Interviewer: We start with a 69-residue minibinder against glucosamine-6-phosphate deaminase from Halalkalibacterium halodurans.

The target sequence is MKIIEAKHFDDMSLKAAQFMIEKIQRDPTITLGLATGGTPQKMYELLINDHRTNGTSYHQVTTFNLDEYIGLDRHDPNSYYTYMHKALFDHIDIRDEQAFLPNGTASNFNAECERYEALIQQRGGIDLQVLGIGANGHIGFNEPGTSFESSTHIVKLTDSTREANARYFNDLSEVPTEAITMGIQSIMNAKEILLLASGKKKADALYQLIHGKVDESFPASVLQRHEQVTIIADREALQKVAVSSN

The starting design is EFVSSFDDDDFVEQIDELLQWAEANPDSADGQQLKAMLKRNGALMLQAYIDAVKDNFDEPELKAIAERR

In silico complex, binder last:
Amino acid sequence: MKIIEAKHFDDMSLKAAQFMIEKIQRDPTITLGLATGGTPQKMYELLINDHRTNGTSYHQVTTFNLDEYIGLDRHDPNSYYTYMHKALFDHIDIRDEQAFLPNGTASNFNAECERYEALIQQRGGIDLQVLGIGANGHIGFNEPGTSFESSTHIVKLTDSTREANARYFNDLSEVPTEAITMGIQSIMNAKEILLLASGKKKADALYQLIHGKVDESFPASVLQRHEQVTIIADREALQKVAVSSN
Amino acid sequence: EFVSSFDDDDFVEQIDELLQWAEANPDSADGQQLKAMLKRNGALMLQAYIDAVKDNFDEPELKAIAERR
């Protein structure tokens, strides 16, 4: 597990973007695992800027997103499909048929989970998986108690999560009740992992990730078993972790 | 509080504060713009679009919330 300390959120995003660009330029056919959220958003902006100014090409790149809501049309503003297109895909030369998310409106969600897992394997697996980390140690939608052997599967969102998110929808009935997520084993099958974390509220989670016991009660702890993990995190997120200058 | 898949508590807190301000100030053009941006673009993209327009907000309290990061 390699730890790269950044000064703050913007510096973390710059370092993450530089890491991604180097991998893409070295292997223009790379398969990337991508995530939604506020944490990777600036990194995506920097990838777009590099594509526009330095010509880094995504034309032969394949991408797989970690997760998607069940029950949202892909053009719904809150879908991860829409987020990824607005945040990255529409601004680079990736081909639509190479940018994958789970299908949140599939007619059979168990079959969709199997299809998504099989598609990743058919494309030769994920070379580089980008991750965030939750305060409780979740990765993707894999909450505490999720089996380390899990593949792509359906998760049920809690009532408290749905109530907290209701402001972002017209009413509670529009808030998704379930999602499709890559499992912990699906994530661990990636050849390399890049984990991003920013802010003081991540400090306990990073301490547990780096120094804690490997346990399903803290899903990210499984990453201690992975041979190629790079953590890029800012000083606030690393304030409980000793970071070597070498 | 947890919005599915993004897990930046400071980001979630900022968006909640902006939307609470807009609810408290229904006649504000800035507040109405925030609600329209949420409806059009979704919660995950709201921060990026607020960053693009925050210098043009007329309401100083709203601008202060938008600049916190």

How does it sit?

Designer: All structures and binding effects here are computed, and none has been tested experimentally. The binder's opening loop lies against target Tyr80, His138 and Asn165. Its first helix presents acidic side chains to target Lys201 and Arg167, while binder Ile15, Leu19, Leu38 and Ala43 gather around target Tyr168. Binder Leu44 and Met45 rest on target Tyr83.

Interviewer: In the first round, would Phe2Leu, Ser4Ile and Ser5Asn be worth keeping together?

Designer: No, predicted binding declines slightly. The pose shifts: Leu2 meets target Thr36 and Gly37, while Asn5 and Ile4 take over Phe2's contacts with target His138 and Asn165. Binder Asp7 loses its backbone hydrogen bond to target Lys202. No single mutation can be blamed.

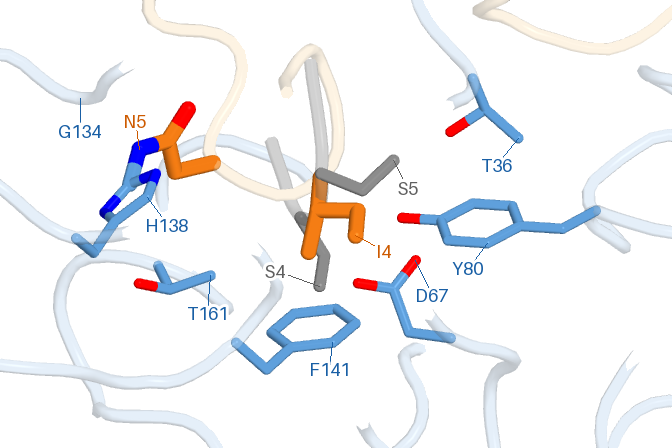
Ser4Ile and Ser5Asn near target Asp67, Tyr80 and His138, with old side chains gray, new ones orange and target residues blue. In every panel, a dashed line is a polar contact in that particular model; only those that persist from model to model count as bonds in the text.

Interviewer: Do Asp9Trp, Asn41Leu and Met45Glu impair binding?

Designer: Yes, severely in the prediction, and no reliable pose emerges. Originally, Asn41 hydrogen-bonds to target Lys86, and Met45 lies against target Tyr83, Lys86 and Ala87. Removing that polar partner and putting a charge in a packed position could both hurt.

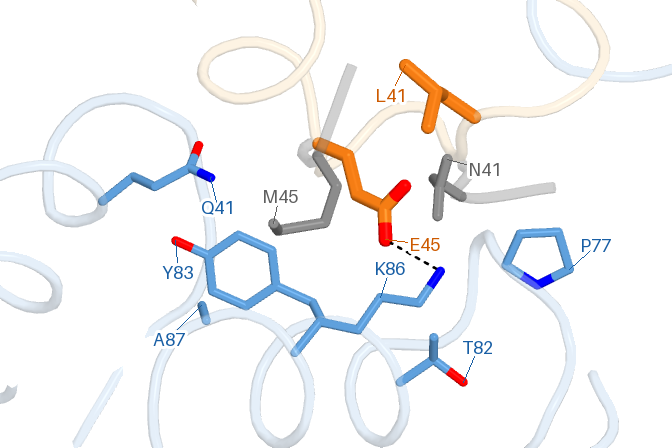
Met45Glu and Asn41Leu near target Tyr83, Lys86 and Ala87.

Interviewer: Does the Glu1Arg variant hold the target more tightly?

Designer: Seemingly yes. Predicted binding improves, and this becomes the working design. Glu1 rests on target Ala164, whereas Arg1 only grazes target His138, Glu143 and Thr161. A positive charge may suit the neighborhood of Glu143, though such light contacts don't establish the reason.

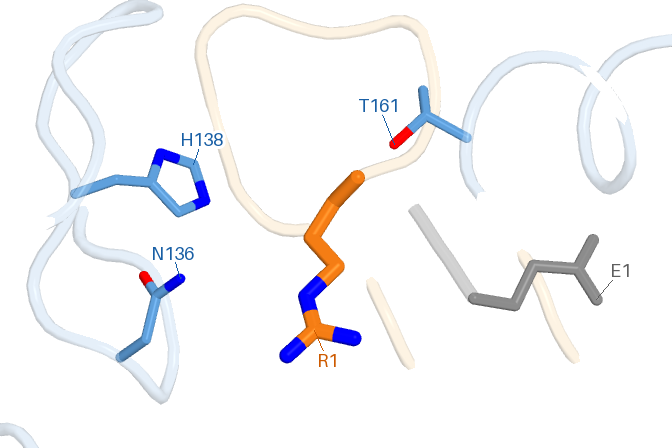
Glu1Arg near target Asn136, His138 and Thr161, with the old binder laid onto the new pose.

Interviewer: Would Leu19Gln be worth adopting?

Designer: No, modelled binding declines. Leucine lies against target Arg167 and Tyr168. Glutamine hydrogen-bonds to the arginine but leaves the tyrosine, as do binder Ile15 and Asp16. Nonpolar cover for that ring seems more valuable than the new bond.

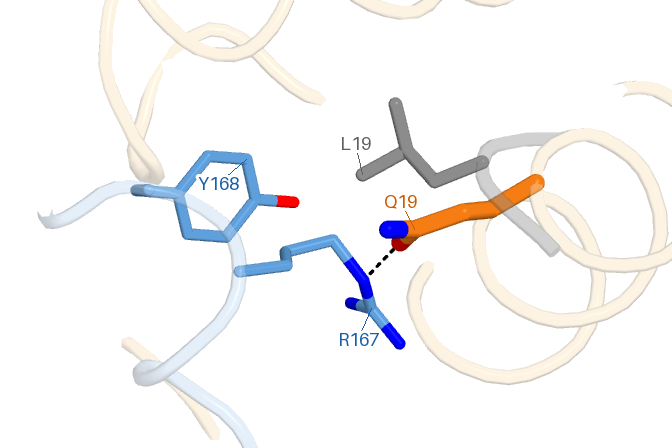
Leu19Gln beside target Arg167 and Tyr168.

Interviewer: Does Phe11Leu, also in the first helix, impair binding?

Designer: Yes, slightly, by the prediction. The phenyl ring rests on target Gly38, which leucine scarcely reaches. Glycine leaves the backbone exposed, and a broad, flat ring probably covers it better.

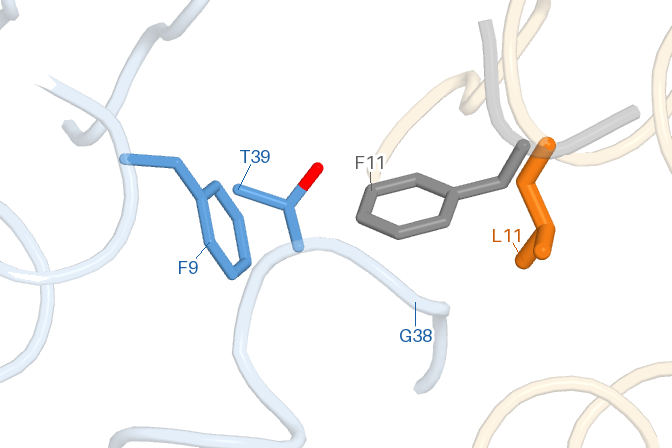
Phe11Leu near target Phe9, Gly38 and Thr39.

Interviewer: Does Ala43Trp give a tighter hold?

Designer: Seemingly not; the predicted grip loosens. Both residues touch target Tyr168 and bond through their backbone to target Asn78, so the bulk adds no new partner. Meanwhile, binder Asp8 loses hydrogen bonds to target Gly38 and Thr39, suggesting that a large ring in this loop disturbs the seating elsewhere.

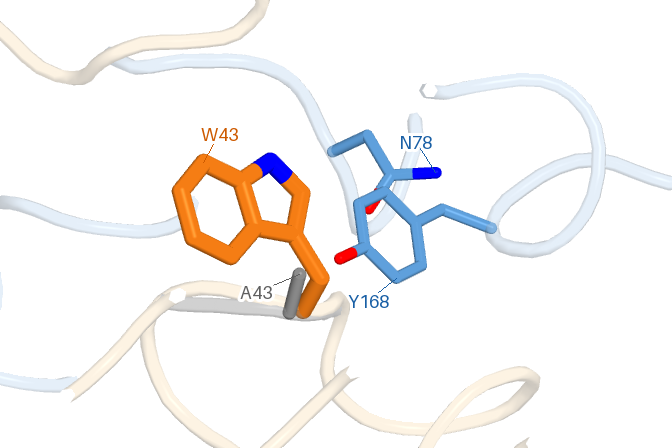
Ala43Trp beside target Asn78 and Tyr168.

Interviewer: Would Val3Ile, Phe6Ser and Arg69Ile be worth keeping?

Designer: No, predicted binding falls sharply, with no dependable pose. In the working design, Val3 touches target Tyr69, Arg69 touches target Phe9, and Phe6 nestles among target Ala35, Thr39, Pro40, Leu131 and Gly132. Serine would leave that pocket largely empty, a plausible cause that this round doesn't isolate.

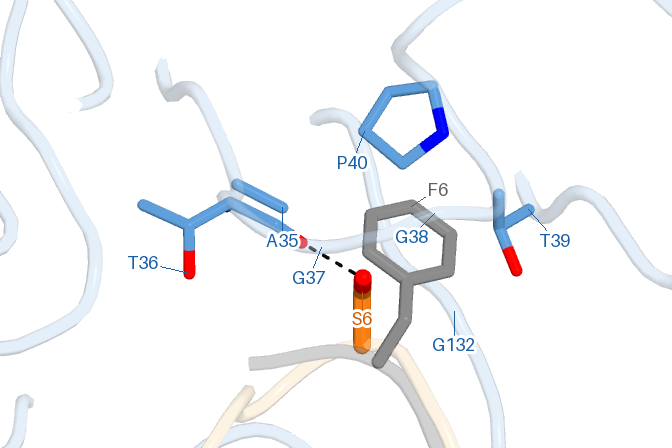
Phe6Ser with target Ala35, Thr39, Pro40 and Gly132.

Interviewer: Do Ser5Arg, Asp8Lys and Asp16Tyr weaken binding?

Designer: Yes, the computed loss is large, and the binder's placement becomes uncertain. Beforehand, Ser5 hydrogen-bonds to target Thr36 and Asp67, Asp8 bonds to the backbone of target Gly38 and Thr39, and Asp16 pairs with target Arg167. The added bulk and altered charges probably cannot sustain that network.

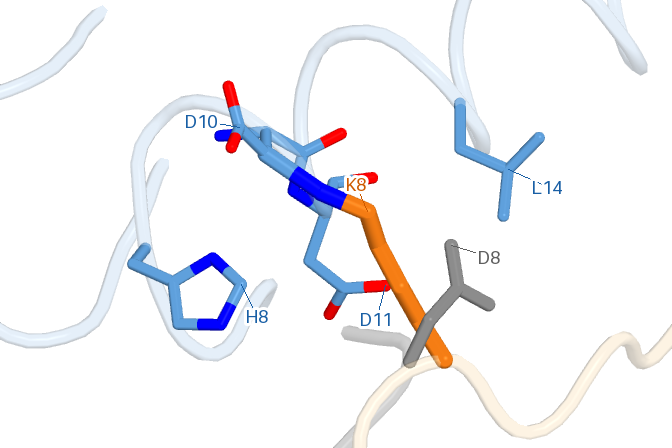
Asp8Lys with target His8, Asp10, Asp11 and Leu14, the old binder laid onto the new pose.

Interviewer: Does the Val3Leu variant hold on more tightly?

Designer: Seemingly yes, by a slight predicted margin, and it is carried forward. Leucine keeps valine's backbone bonds to target Tyr69 and Tyr80 and extends the packing from Tyr69 to target Phe141, Leu157, Thr161 and Asn165. Its longer reach appears to fill this recess better.

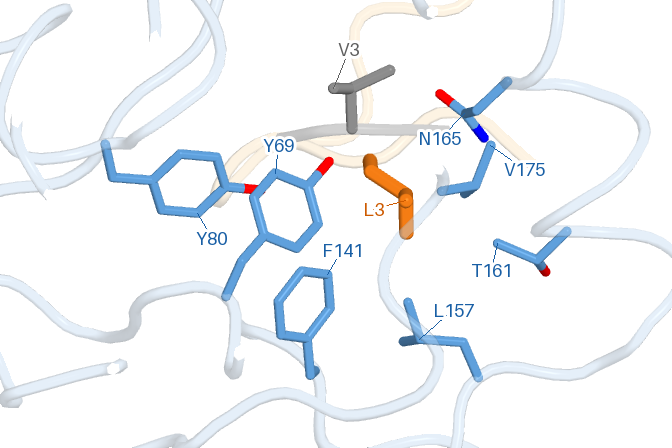
Val3Leu among target Tyr69, Phe141, Leu157 and Thr161.

Interviewer: Would Asp9Glu, Gln20Asp and Leu38Val be worth adopting?

Designer: Yes, predicted binding improves, and all three join the working design. Glu9 forms a salt bridge with target Lys201, and Asp20 with target Arg167, residues their predecessors only brush. Val38 retains leucine's contact with target Tyr168. Better charge pairing is a likely explanation, although the contributions aren't separated.

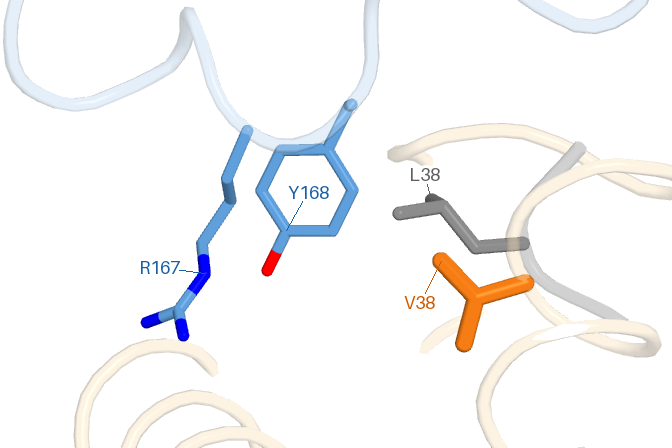
Leu38Val near target Arg167 and Tyr168.

Interviewer: Does Ser5Gln impair binding?

Designer: Yes, binding is predicted to weaken. Glutamine still hydrogen-bonds to target Thr36 and Asp67, but the backbone-mediated bonds linking binder positions 5 and 6 to Thr36 disappear. Binder Phe6 also withdraws from target Val130 and Leu196. Serine's small size probably lets the loop sit close.

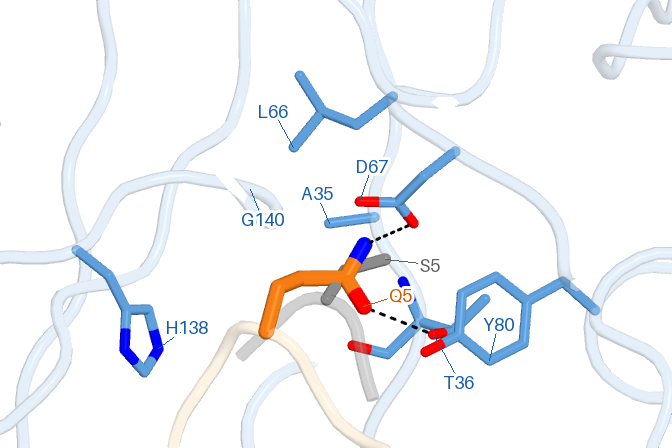
Ser5Gln near target Thr36, Asp67 and His138.

Interviewer: Do Lys39Ile, Gly42His and Leu46Gln tighten the hold?

Designer: Seemingly not; the modelled grip loosens greatly. All three positions start with little contact. Ile39 now meets target Tyr168 and Phe169, His42 lies along the target loop from Pro77 to Tyr80, and Gln46 bonds to target Gly38. Yet binder Ser5 loses hydrogen bonds to target Thr36, which may outweigh those gains.

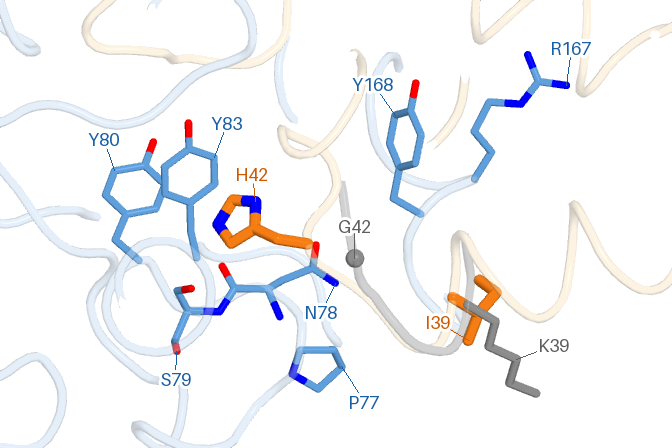
Gly42His and Lys39Ile near target Pro77, Asn78, Tyr80 and Tyr168.

Interviewer: If Asp20Tyr were adopted, would it be worth keeping?

Designer: No, computed binding declines. The salt bridge to target Arg167 goes, and tyrosine finds no stable partner. Binder Leu19 also loses touch with that arginine. This supports a role for the negative charge at position 20.

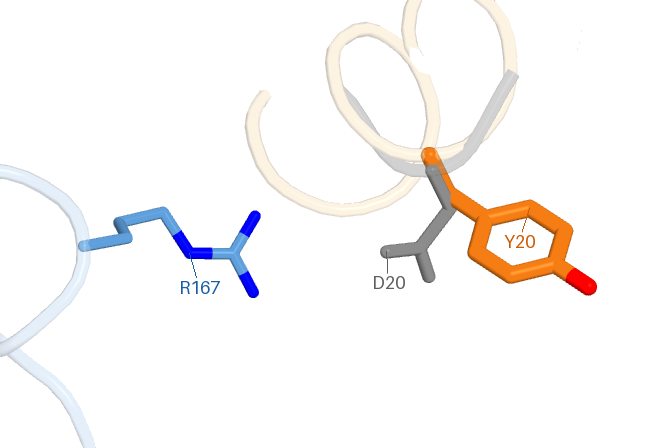
Asp20Tyr beside target Arg167.

Interviewer: Do Lys39Gln, Leu44Met and Leu46Tyr impair binding?

Designer: No, predicted binding is about the same, so the working design stays. Position 39 remains peripheral, and methionine matches leucine's packing against target Tyr80 and Tyr83. Tyr46 settles onto target Gly37 and Gly38, while binder Ser5 loses bonds to target Thr36. Gains and losses may cancel.

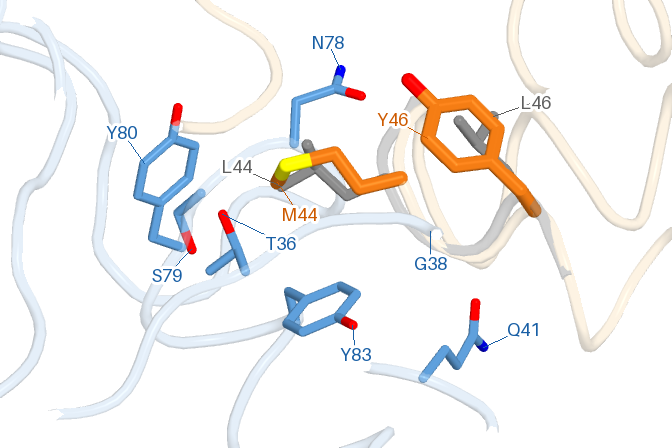
Leu44Met and Leu46Tyr near target Gly38, Gln41, Tyr80 and Tyr83.

Interviewer: Does a variant with Leu3Val, Ser4Phe and Met45Asp hold more tightly?

Designer: Seemingly not; its predicted grip is far weaker. Val3 gives up packing against target Tyr69, and Phe4 leans on target Gly37, which serine only skims. Asp45 trades methionine's packing on target Gln41, Tyr83 and Lys86 for a salt bridge with that lysine. Valine versus leucine alone makes little difference earlier, so the other mutations, or the combination, probably matter more.

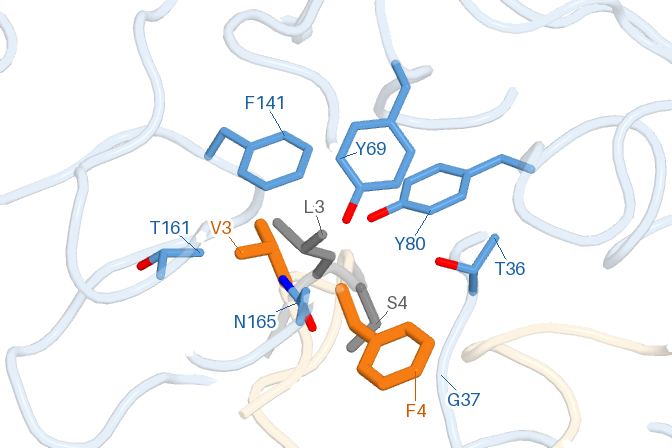
Leu3Val and Ser4Phe near target Gly37, Tyr69, Phe141 and Thr161.

Interviewer: Would Arg1Thr, Leu44Phe and Arg69Met be worth keeping?

Designer: No, modelled binding drops steeply. Thr1 lacks the salt bridge Arg1 now makes with target Glu143, and Met69 leaves target Phe9. Phe44 keeps target Tyr83 but exchanges Tyr80 for Gly37 and Gly38. Binder Leu3 and Ser5 lose hydrogen bonds too, so several causes are possible.

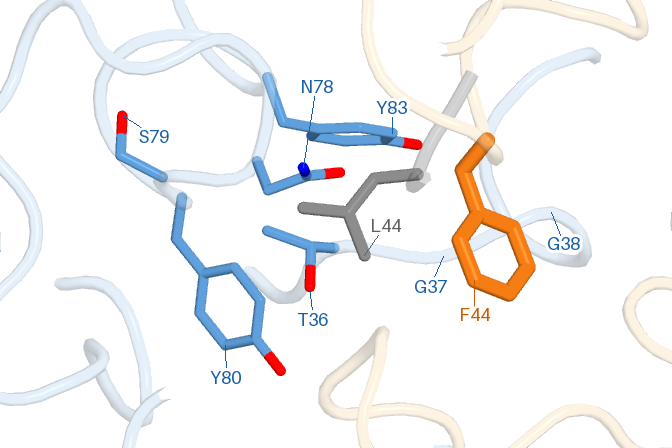
Leu44Phe among target Gly37, Gly38, Tyr80 and Tyr83.

Interviewer: Does Leu3Pro impair binding?

Designer: Yes, a slight loss is predicted. Proline still touches target Tyr69 and Asn165, but loses the packing on target Thr161 and the backbone bond to Tyr69. That fits its shorter reach and lack of a backbone amide hydrogen.

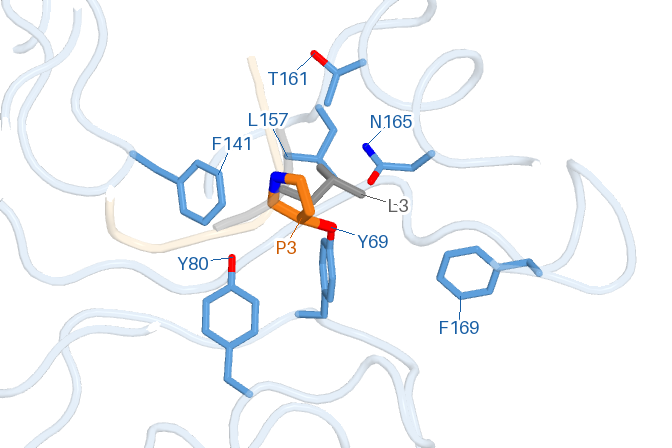
Leu3Pro near target Tyr69, Tyr80, Thr161 and Asn165.

Interviewer: Does Asp51Arg, in the third helix, strengthen the hold?

Designer: Seemingly not; the computed grip stays similar, and the mutation isn't kept. Aspartate sits near the like-charged target Glu45. Arginine forms a salt bridge with it but approaches target Lys42, apparently exchanging one repulsion for another.

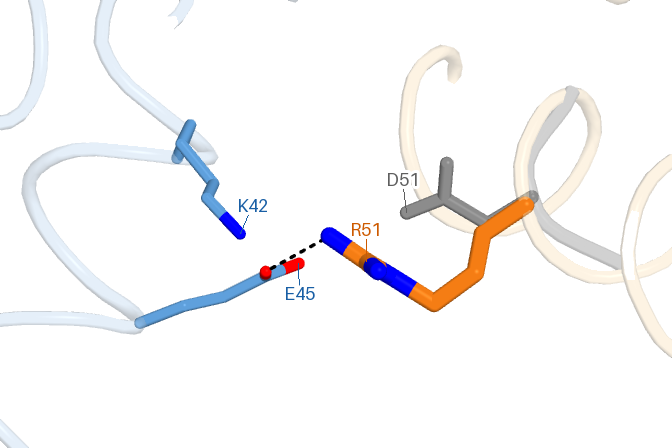
Asp51Arg beside target Lys42 and Glu45.

Interviewer: Would Leu3Val, Ser4Leu and Asp7Ser be worth adopting?

Designer: No, predicted binding declines. Val3 loses the backbone bonds to target Tyr69 and Tyr80, and position 4 still makes only glancing contact. Ser7 bonds to target Gly134 and His138 in place of Ala135, while binder Ser5 loses bonds to target Thr36. Together they seem to reseat the loop less favorably.

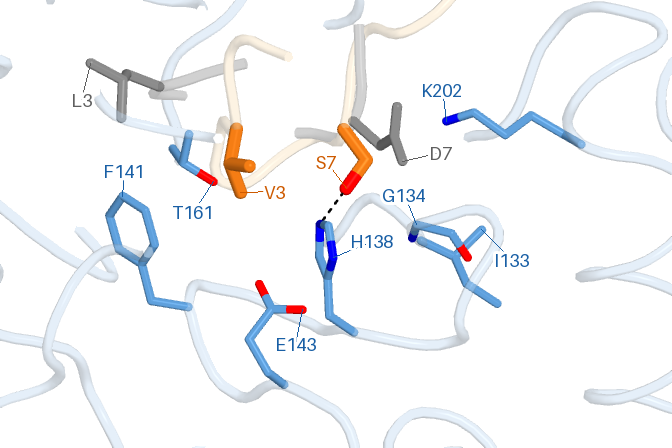
Leu3Val and Asp7Ser near target Gly134, His138, Phe141 and Lys202.

Interviewer: Where does that leave the working design?

Designer: The best overall carries Glu1Arg, Val3Leu, Asp9Glu, Gln20Asp and Leu38Val. It is predicted to bind far better than the start, with moderate confidence in the modelled interface.

Its sequence is RFLSSFDDEDFVEQIDELLDWAEANPDSADGQQLKAMVKRNGALMLQAYIDAVKDNFDEPELKAIAERR

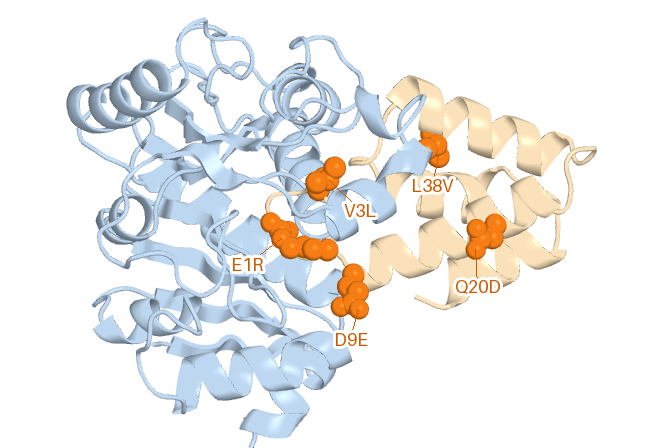
The final complex, with the target pale blue, the binder pale orange and side chains that differ from the start as orange spheres.

Interviewer: What does this target want from a binder?

Designer: The predictions favor a closely seated opening loop, with arginine at position 1 near target Glu143, leucine at 3 against target Tyr69, and a small serine at 5 bonded to target Thr36 and Asp67. The binder's pocket-filling Phe6 and hydrogen-bonding Asp7 and Asp8 also look important, though that evidence comes from combined mutations.

Along the first helix, they favor acidic side chains facing target Lys201 and Arg167, an aromatic ring at 11, and leucine at 19 against target Tyr168. In the later loop, they favor a small residue at 43 and, more tentatively, flexible nonpolar side chains at 44 and 45 against target Tyr83.

They disfavor bulk at binder positions 5 and 43, a polar replacement at 19 and losing the acid at 20. Extra contacts elsewhere bring no predicted benefit in the rounds where the opening loop gives up its bonds to target Thr36.